# Binding a Strand with Charged Neighbors: A PKD Domain from Kribbella

The target is a PKD domain-containing protein from Kribbella. Its binding site poses a mixed chemical problem. One strand offers backbone groups that a binder strand can pair with, and it is lined with nonpolar side chains that favor greasy partners. Around it sit charged residues of both signs, which lose contact with water when covered and so need a suitable partner. A binder must satisfy both kinds of surface at once.

The structures and binding outcomes described here all came from a structure prediction model, not from experiments, and whether any of these designs really binds is unknown.

Target sequence: MLAETKSVVFPGLTVKVQPKDRTLVNFENNVYTDDSKVSSTTVTLLGFPVEVQATPISYTWRFGDGTPALTTSTPGKASPGKEIIHKYLKRGNVRLTVTTNYAARYNVAGTGWQYVPGTVPITGPATPLAIHEAIPVLVDPER

Starting binder, 63 residues: MKLGELLDPDGNVLMEAWKDDDGEIRLEYVDNEFFETLDPSNKELVAKDFRKKAEKHYEKLKR

The two are predicted to dock like this:
């Protein structure tokens, strides 16, 4: 019952990254998620309809490169609104995730809203990103 | 005269650096499709870093 409610009302969000799929070392990479919203559903609990609502209140971003996670109050924005920028300093492959921290409340059979203590952290699917180096090949023009 | 090339990991030429007679180092964008997909800040970063390397290379050659 609670697990079903968790998956329906508390969706895991996907990191969007620009540039998509591939970037270079030292590039500014913009991260955001564009599907964050207040979610609600009604479940049946002990024969009563219970309205459950989840509100995103913060976002914890993991960049997959060993740097500390970043917590923001914003889901970020697509370019040109770029709010959350990250640079990778080493070539490789990383997987980016965002954990959406939800505040939850419920309403049993229309009797009034009650808030769940604490937050419900939900980590979405990973987004892969390849980090390349551009390779300078310098020549002797006198030859 | 050509000072160098900037390659992607697959060996494709992204950009060239040239030294004009008595002029400055000139960059030529070779892979226009690649550069058209970049935000201006990232395009400037690539150009700035490559120009700097080409300038250092040319300074060694003048001797």
């Amino acid at each position: 019952m609670l697990a079903e409610t968790k998956s329906v009302v508390f969706p895991g969000l996907t990191v969007k990254v620009q540039p998509k799929d591939r970037t270079l070392v030292n590039f500014e990479n913009n991260v955001y998620t564009d599907d964050s919203k207040v979610s609600s559903t009604t479940v049946t609990l002990l024969g009563f309809p219970v309205e459950v609502q989840a509100t995103p209140i913060s976002y914890t971003w993991r960049f997959g490169d060993g740097t500390p996670a970043l917590t923001t109050s914003t889901p970020g924005k697509a370019s040109p609104g770029k709010e959350i920028i990250h640079k990778y300093l080493k070539r490789g492959n990383v997987r980016l995730t965002v954990t959406t921290n939800y505040a939850a409340r419920y309403n049993v059979a229309g009797t009034g809203w009650q808030y769940v203590p604490g937050t419900v952290p939900i980590t979405g699917p990973a987004t892969p990103l390849a980090i390349h180096e551009a390779i300078p090949v310098l020549v002797d023009p006198e030859r | 005269m050509k000072l160098g090339e900037l390659l992607d990991p697959d060996g494709n030429v992204l950009m060239e650096a040239w030294k004009d007679d008595d002029g400055e180092i000139r960059l030529e964008y070779v892979d226009n499709e690649f550069f058209e997909t970049l935000d201006p800040s990232n395009k400037e970063l690539v150009a700035k870093d490559f120009r700097k390397k080409a300038e250092k290379h040319y300074e060694k050659l003048k001797r």

In the starting model, the binder's first strand ran along the target's strand, with backbone H-bonds from L3, E5 and L7 to the target's V139, V137 and I135. The binder's second helix covered the neighboring surface: N42, L45 and V46 met the target's F27, while F50 and K53 lay on P136. At the rim, the binder's D39 formed a salt bridge with the target's K82, and S41 an H-bond with E28.

## Step 1: L14K

This swap on the binder's second strand left the design much less likely to bind, by the model, so the start remained the current lead. L14 had only grazed the target's A134. The model could not place K14 with confidence. A likely reason is that a charged lysine gained nothing beside a small, nonpolar alanine.

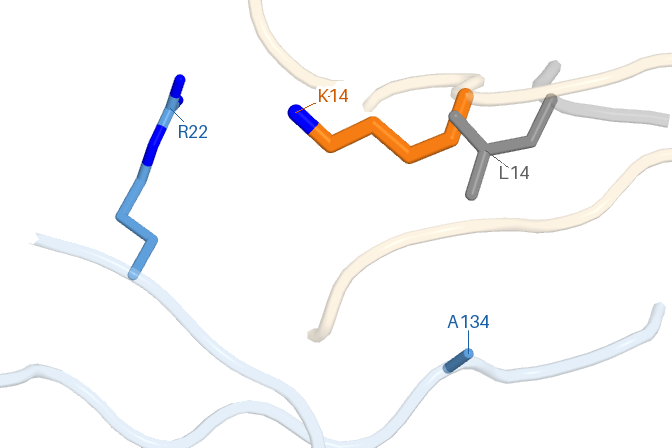
Close-up of L14K, with the old side chain in gray, the new one in orange, and the target's R22 and A134 in blue. In every panel, a dashed line is a polar contact in that particular model; a bond that most other predictions lack is treated as absent in the text.

## Step 2: L3Y

With this swap on the binder's first strand, the design was about as likely to bind as before, by the model, and the lead did not change. The backbone H-bond to the target's V139 survived, and Y3 added a contact with P141. Perhaps the swap mattered little because position 3 worked mainly through its backbone.

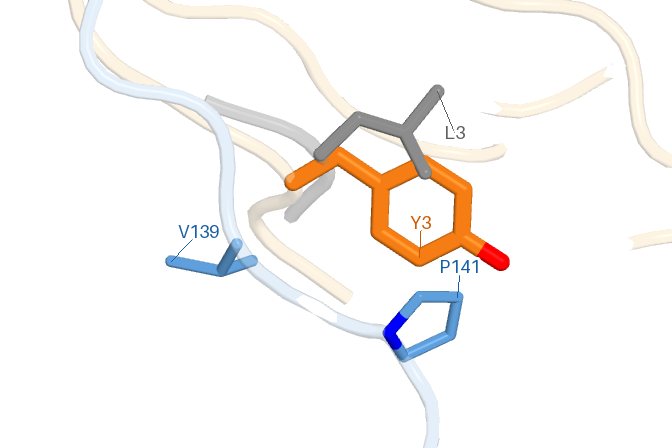
Close-up of L3Y, old side chain gray and new one orange, with the target's V139 and P141 in blue.

## Step 3: K53I

This swap on the binder's second helix made the design more likely to bind, by the model, and it became the current lead. K53 had rested on the target's P136; I53 touched both P136 and L138. A nonpolar side chain probably suited these two nonpolar neighbors better than a charged one. Elsewhere, the binder's F34 reached F27, and D39 gained an H-bond to S79.

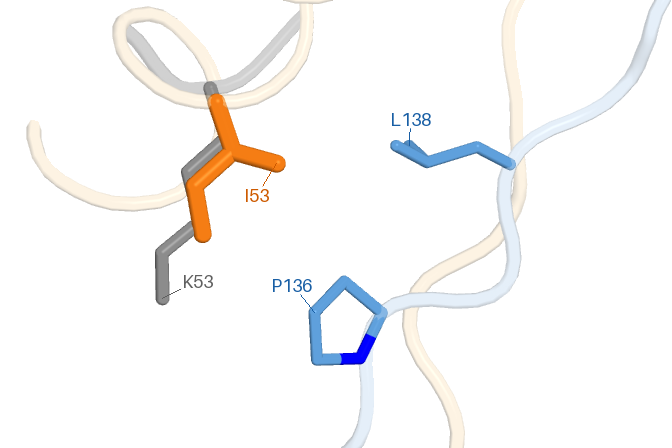
Close-up of K53I, old side chain gray and new one orange, beside the target's P136 and L138 in blue.

## Step 4: K2R + N42L

Together, these swaps on the first strand and second helix made binding much less likely, by the model, and the lead stayed. R2 kept the same slight contacts as K2, near the target's V139 and P141. N42 had touched F27 and made an H-bond to the backbone of E28. L42 lost that bond and leaned on P19, T23, L24 and F27 instead. The lost polar contact may have contributed, though the two swaps were not separated.

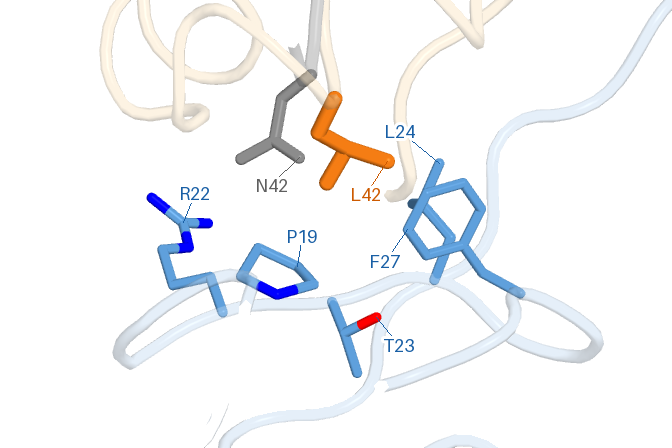
Close-up of N42L, with the old binder laid onto the new pose and the target's P19, R22, T23, L24 and F27 in blue.

## Step 5: V46M

On the second helix, this swap left predicted binding about where it was, and the lead was kept. V46 had rested against the target's F27, and M46 did the same. Both side chains are nonpolar, which probably explains why the exchange made so little difference.

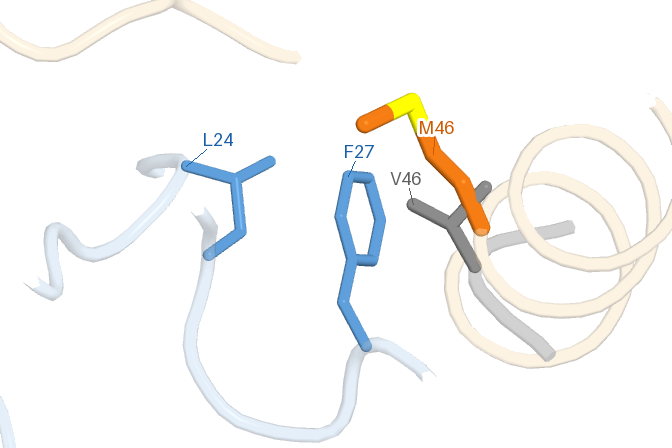
Close-up of V46M, old side chain gray and new one orange, near the target's L24 and F27 in blue.

## Step 6: F50H + H57R

This pair on the second helix made the design much less likely to bind, by the model, and it was not carried forward. F50 had covered the target's P136, whereas H50 held no steady contact. R57 kept the H-bond to the backbone of V139 and the contact with L138, but no longer packed against V139. The binder's I53 also lost L138. Less nonpolar contact is a plausible cause, but the shares of the two swaps remained unknown.

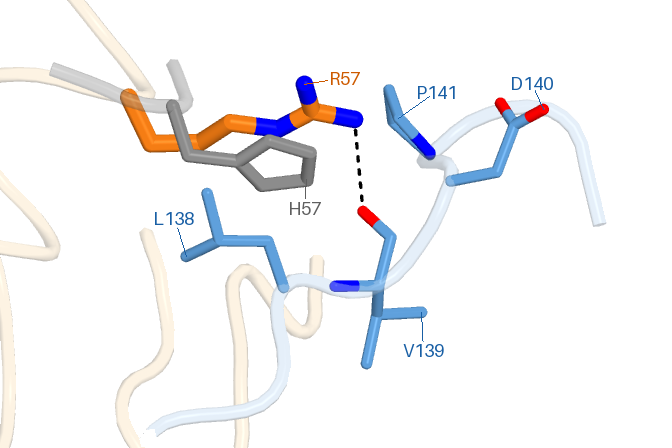
Close-up of H57R, old side chain gray and new one orange, with the target's L138, V139, D140 and P141 in blue.

## Step 7: L38S

This loop swap made the design neither more nor less likely to bind, by the model, and the lead held. L38 had packed against the target's F27; the smaller, polar S38 only brushed P19 and F27. Other contacts shifted too. The binder's D31 gained a salt bridge with R22 and F34 reached P19 and R22, while D39 lost S79 and L45 lost F27. These gains may have offset the losses.

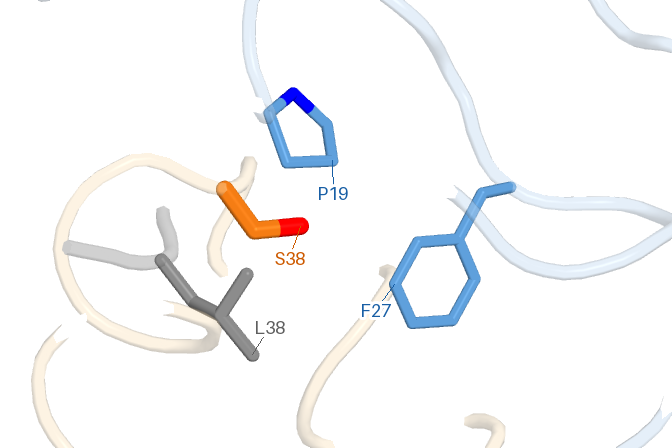
Close-up of L38S, old side chain gray and new one orange, with the target's P19 and F27 in blue.

## Step 8: L14M + Y29E

Made together on the second and third strands, these swaps gave a design more likely to bind, by the model, and it became the current lead. M14 grazed the target's L24 as well as A134, and position 29 had no steady target contact before or after. Nearby, the binder's L7 now packed against I135 and P9 against R22 and L24, though F50 lost P136. The contacts do not show which swap helped.

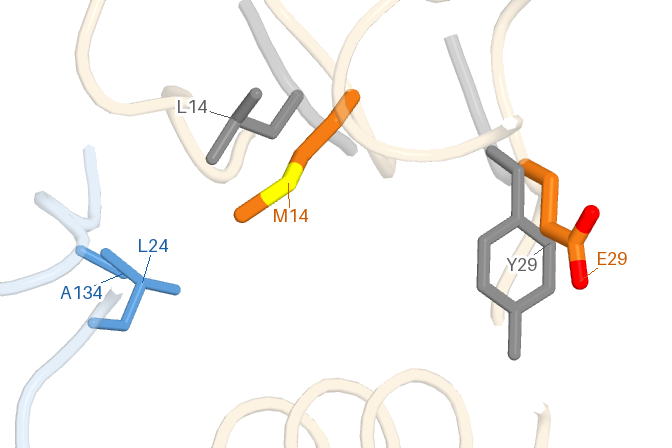
Close-up of L14M + Y29E, old side chains gray and new ones orange, with the target's L24 and A134 in blue.

## Step 9: P9M

This loop swap made the design less likely to bind, by the model, so the lead was unchanged. P9 had touched the target's R22, L24 and H132. M9 kept R22 and H132 but lost L24, and the binder's F34 came away from R22. The loss of nonpolar contact with L24 may be part of the reason.

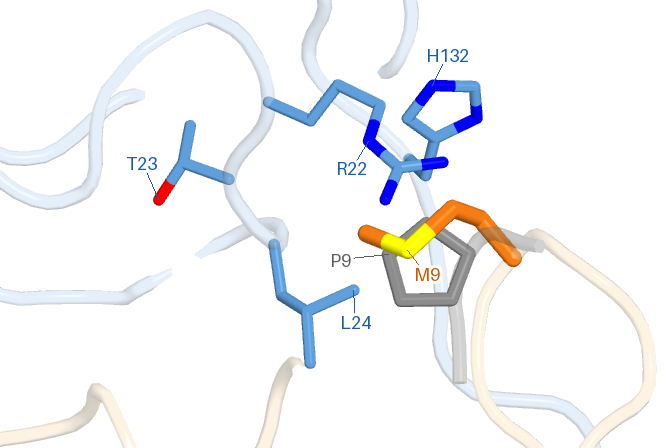
Close-up of P9M, old side chain gray and new one orange, with the target's R22, T23, L24 and H132 in blue.

## Step 10: P9M + I25V

The same loop swap, now joined by one on the third strand, again gave a design less likely to bind, by the model, and the lead stayed put. M9 once more lost the target's L24, and F34 lost R22. Position 25 had no steady target contact with either side chain, so the contacts gave no sign that I25V made up for P9M.

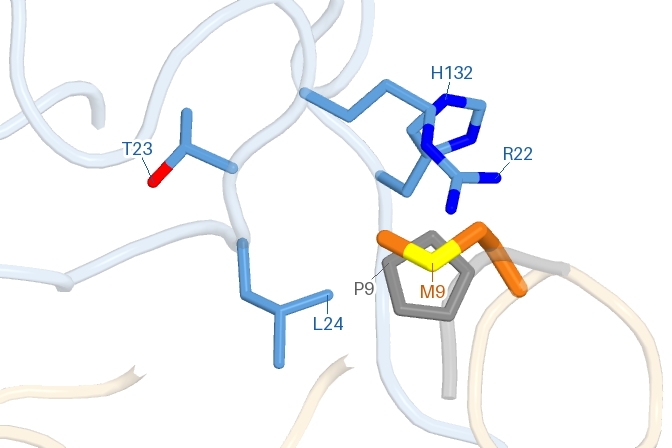
Close-up of P9M from the P9M + I25V pair, with the target's R22, T23, L24 and H132 in blue.

## Step 11: D10I

Swapping this loop residue lowered the predicted chance of binding, and the lead was retained. In the lead, D10 formed a salt bridge with the target's R22. I10 still packed against R22 but carried no charge to pair with it, which probably accounts for the drop.

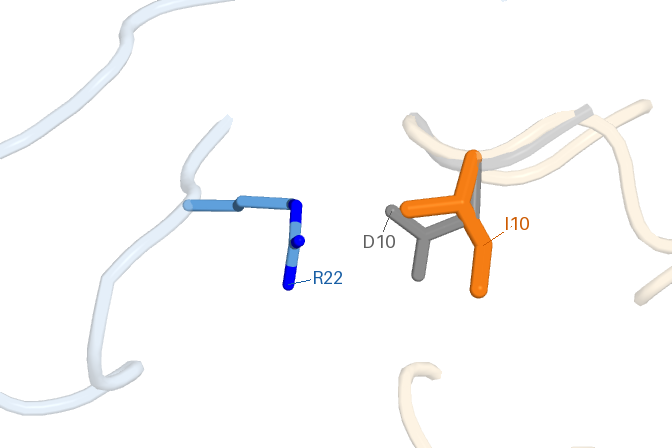
Close-up of D10I, old side chain gray and new one orange, with the target's R22 in blue.

## Step 12: G4I + S41Y

With these swaps on the first strand and second helix, binding was about as likely as before, by the model, and the lead did not move. I4 packed against the target's P136 and L138, which G4 had only approached. S41 had an H-bond to E28; Y41 packed against E28 and K87 and bonded to K87 instead. Against these gains, the binder's D39 lost S79 and sat near the like-charged E28, I53 lost L138, and H57 lost its H-bond to V139. Gains and losses may have canceled.

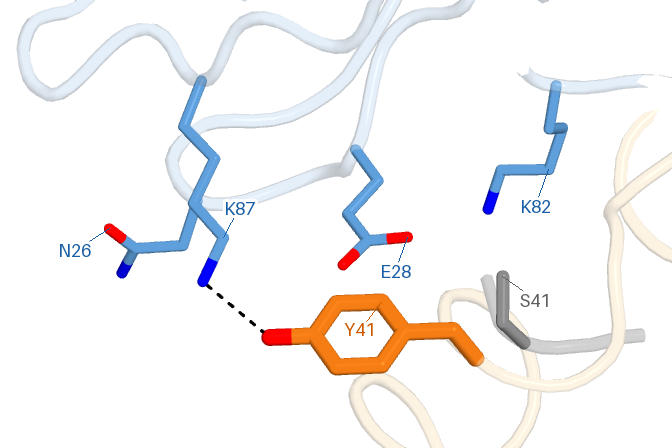
Close-up of S41Y, old side chain gray and new one orange, with the target's N26, E28, K82 and K87 in blue.

## Step 13: F34Q + N42Y

This pair, on the first and second helices, made the design much less likely to bind, by the model, and the lead survived. F34 had covered the target's R22, L24 and F27, while N42 touched F27 and made an H-bond to the backbone of E28. The model could not confidently place either new side chain. Losing a large aromatic group and a polar contact together may explain the fall, but not which mattered more.

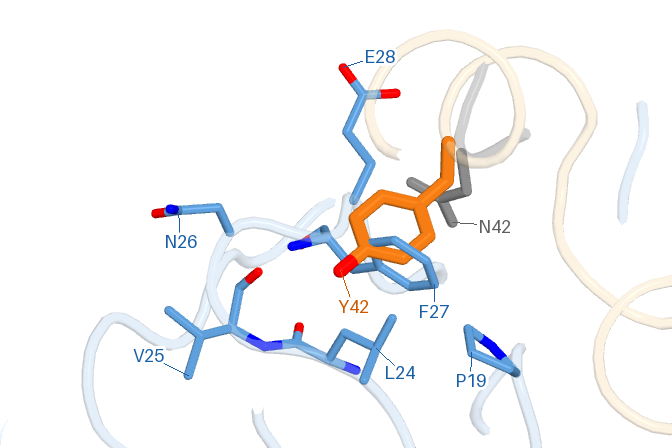
Close-up of N42Y, laid onto the earlier design's pose, with the target's P19, L24, V25, N26, F27 and E28 in blue.

## Step 14: E5M + L7Y

These two first-strand swaps left the predicted likelihood of binding much the same, and the lead remained. Both backbone H-bonds persisted, from position 5 to the target's V137 and from position 7 to I135. M5 added packing against V137 and V139, while Y7 kept V137 but lost its packing against I135. The preserved backbone pairing may have cushioned the change.

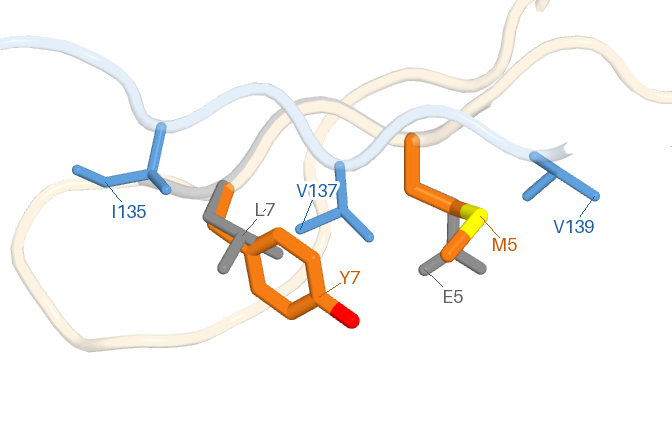
Close-up of L7Y + E5M, old side chains gray and new ones orange, with the target's I135, V137 and V139 in blue.

## Step 15: P9M + E33P

Here the loop swap came with one on the first helix, and the design was less likely to bind, by the model; the lead stood. M9 again kept the target's R22 and H132 without L24. The binder's L7 lost I135, and F34 lost R22. Position 33 had no steady target contact before or after, so its part could not be read from the contacts.

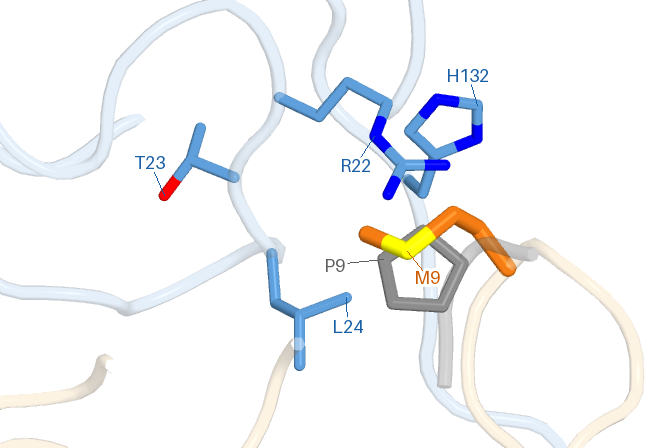
Close-up of P9M from the P9M + E33P pair, with the target's R22, T23, L24 and H132 in blue.

## Step 16: I53K

This second-helix swap restored the starting residue and made the design less likely to bind, by the model, leaving the lead in place. K53 kept the target's P136 but lost L138, even as the binder's F50 regained P136. As in step 3, the nonpolar side chain probably suited this patch better.

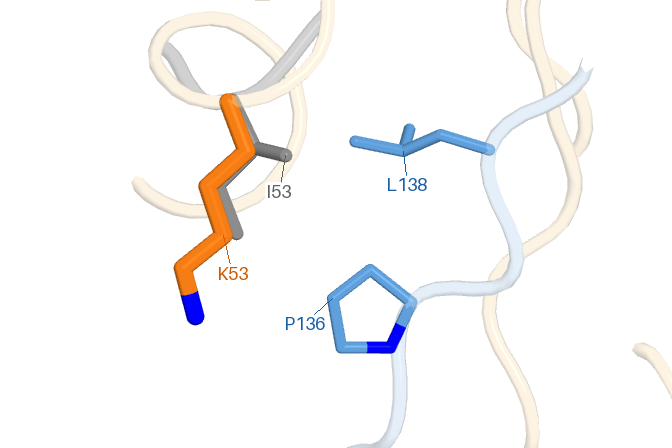
Close-up of I53K, old side chain gray and new one orange, with the target's P136 and L138 in blue.

## The best design and what this target wants

The best design was the start carrying K53I, L14M and Y29E. The model rated it much more likely to bind than the start, with a confident predicted interface.

Final sequence: MKLGELLDPDGNVMMEAWKDDDGEIRLEEVDNEFFETLDPSNKELVAKDFRKIAEKHYEKLKR

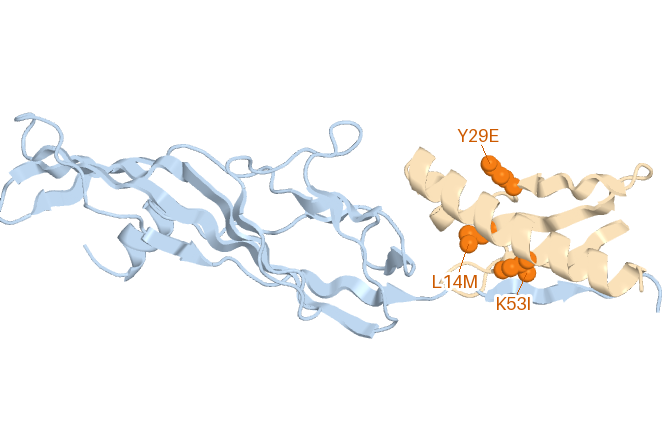
The whole final complex, target pale blue and binder pale orange, with the side chains that differ from the start as orange spheres.

The predictions favored a first strand that kept its backbone H-bonds to the target's I135, V137 and V139. Its side chains had some freedom: L3Y alone, and E5M with L7Y, changed little.

On the second helix, position 53 called for a nonpolar side chain against P136 and L138; isoleucine beat lysine in both directions. Position 46 accepted valine or methionine against F27. N42 seemed worth keeping for its H-bond to the backbone of E28, since leucine and tyrosine both accompanied large drops, though each came with another swap. F34, F50 and H57 also looked worth keeping, with the same doubt, as they were changed only in pairs.

In the loops, the predictions favored proline at position 9, near R22, L24 and H132, and a negative charge at position 10 to pair with R22. Position 38 tolerated serine. At position 14, beside A134, lysine was the thing to avoid; methionine was acceptable alongside Y29E, but its own benefit was never isolated.

The broad lesson was to match each patch: nonpolar side chains on the strand's nonpolar face, opposite charge at R22, and no unpaired charge or lost polar contact where the binder sat close.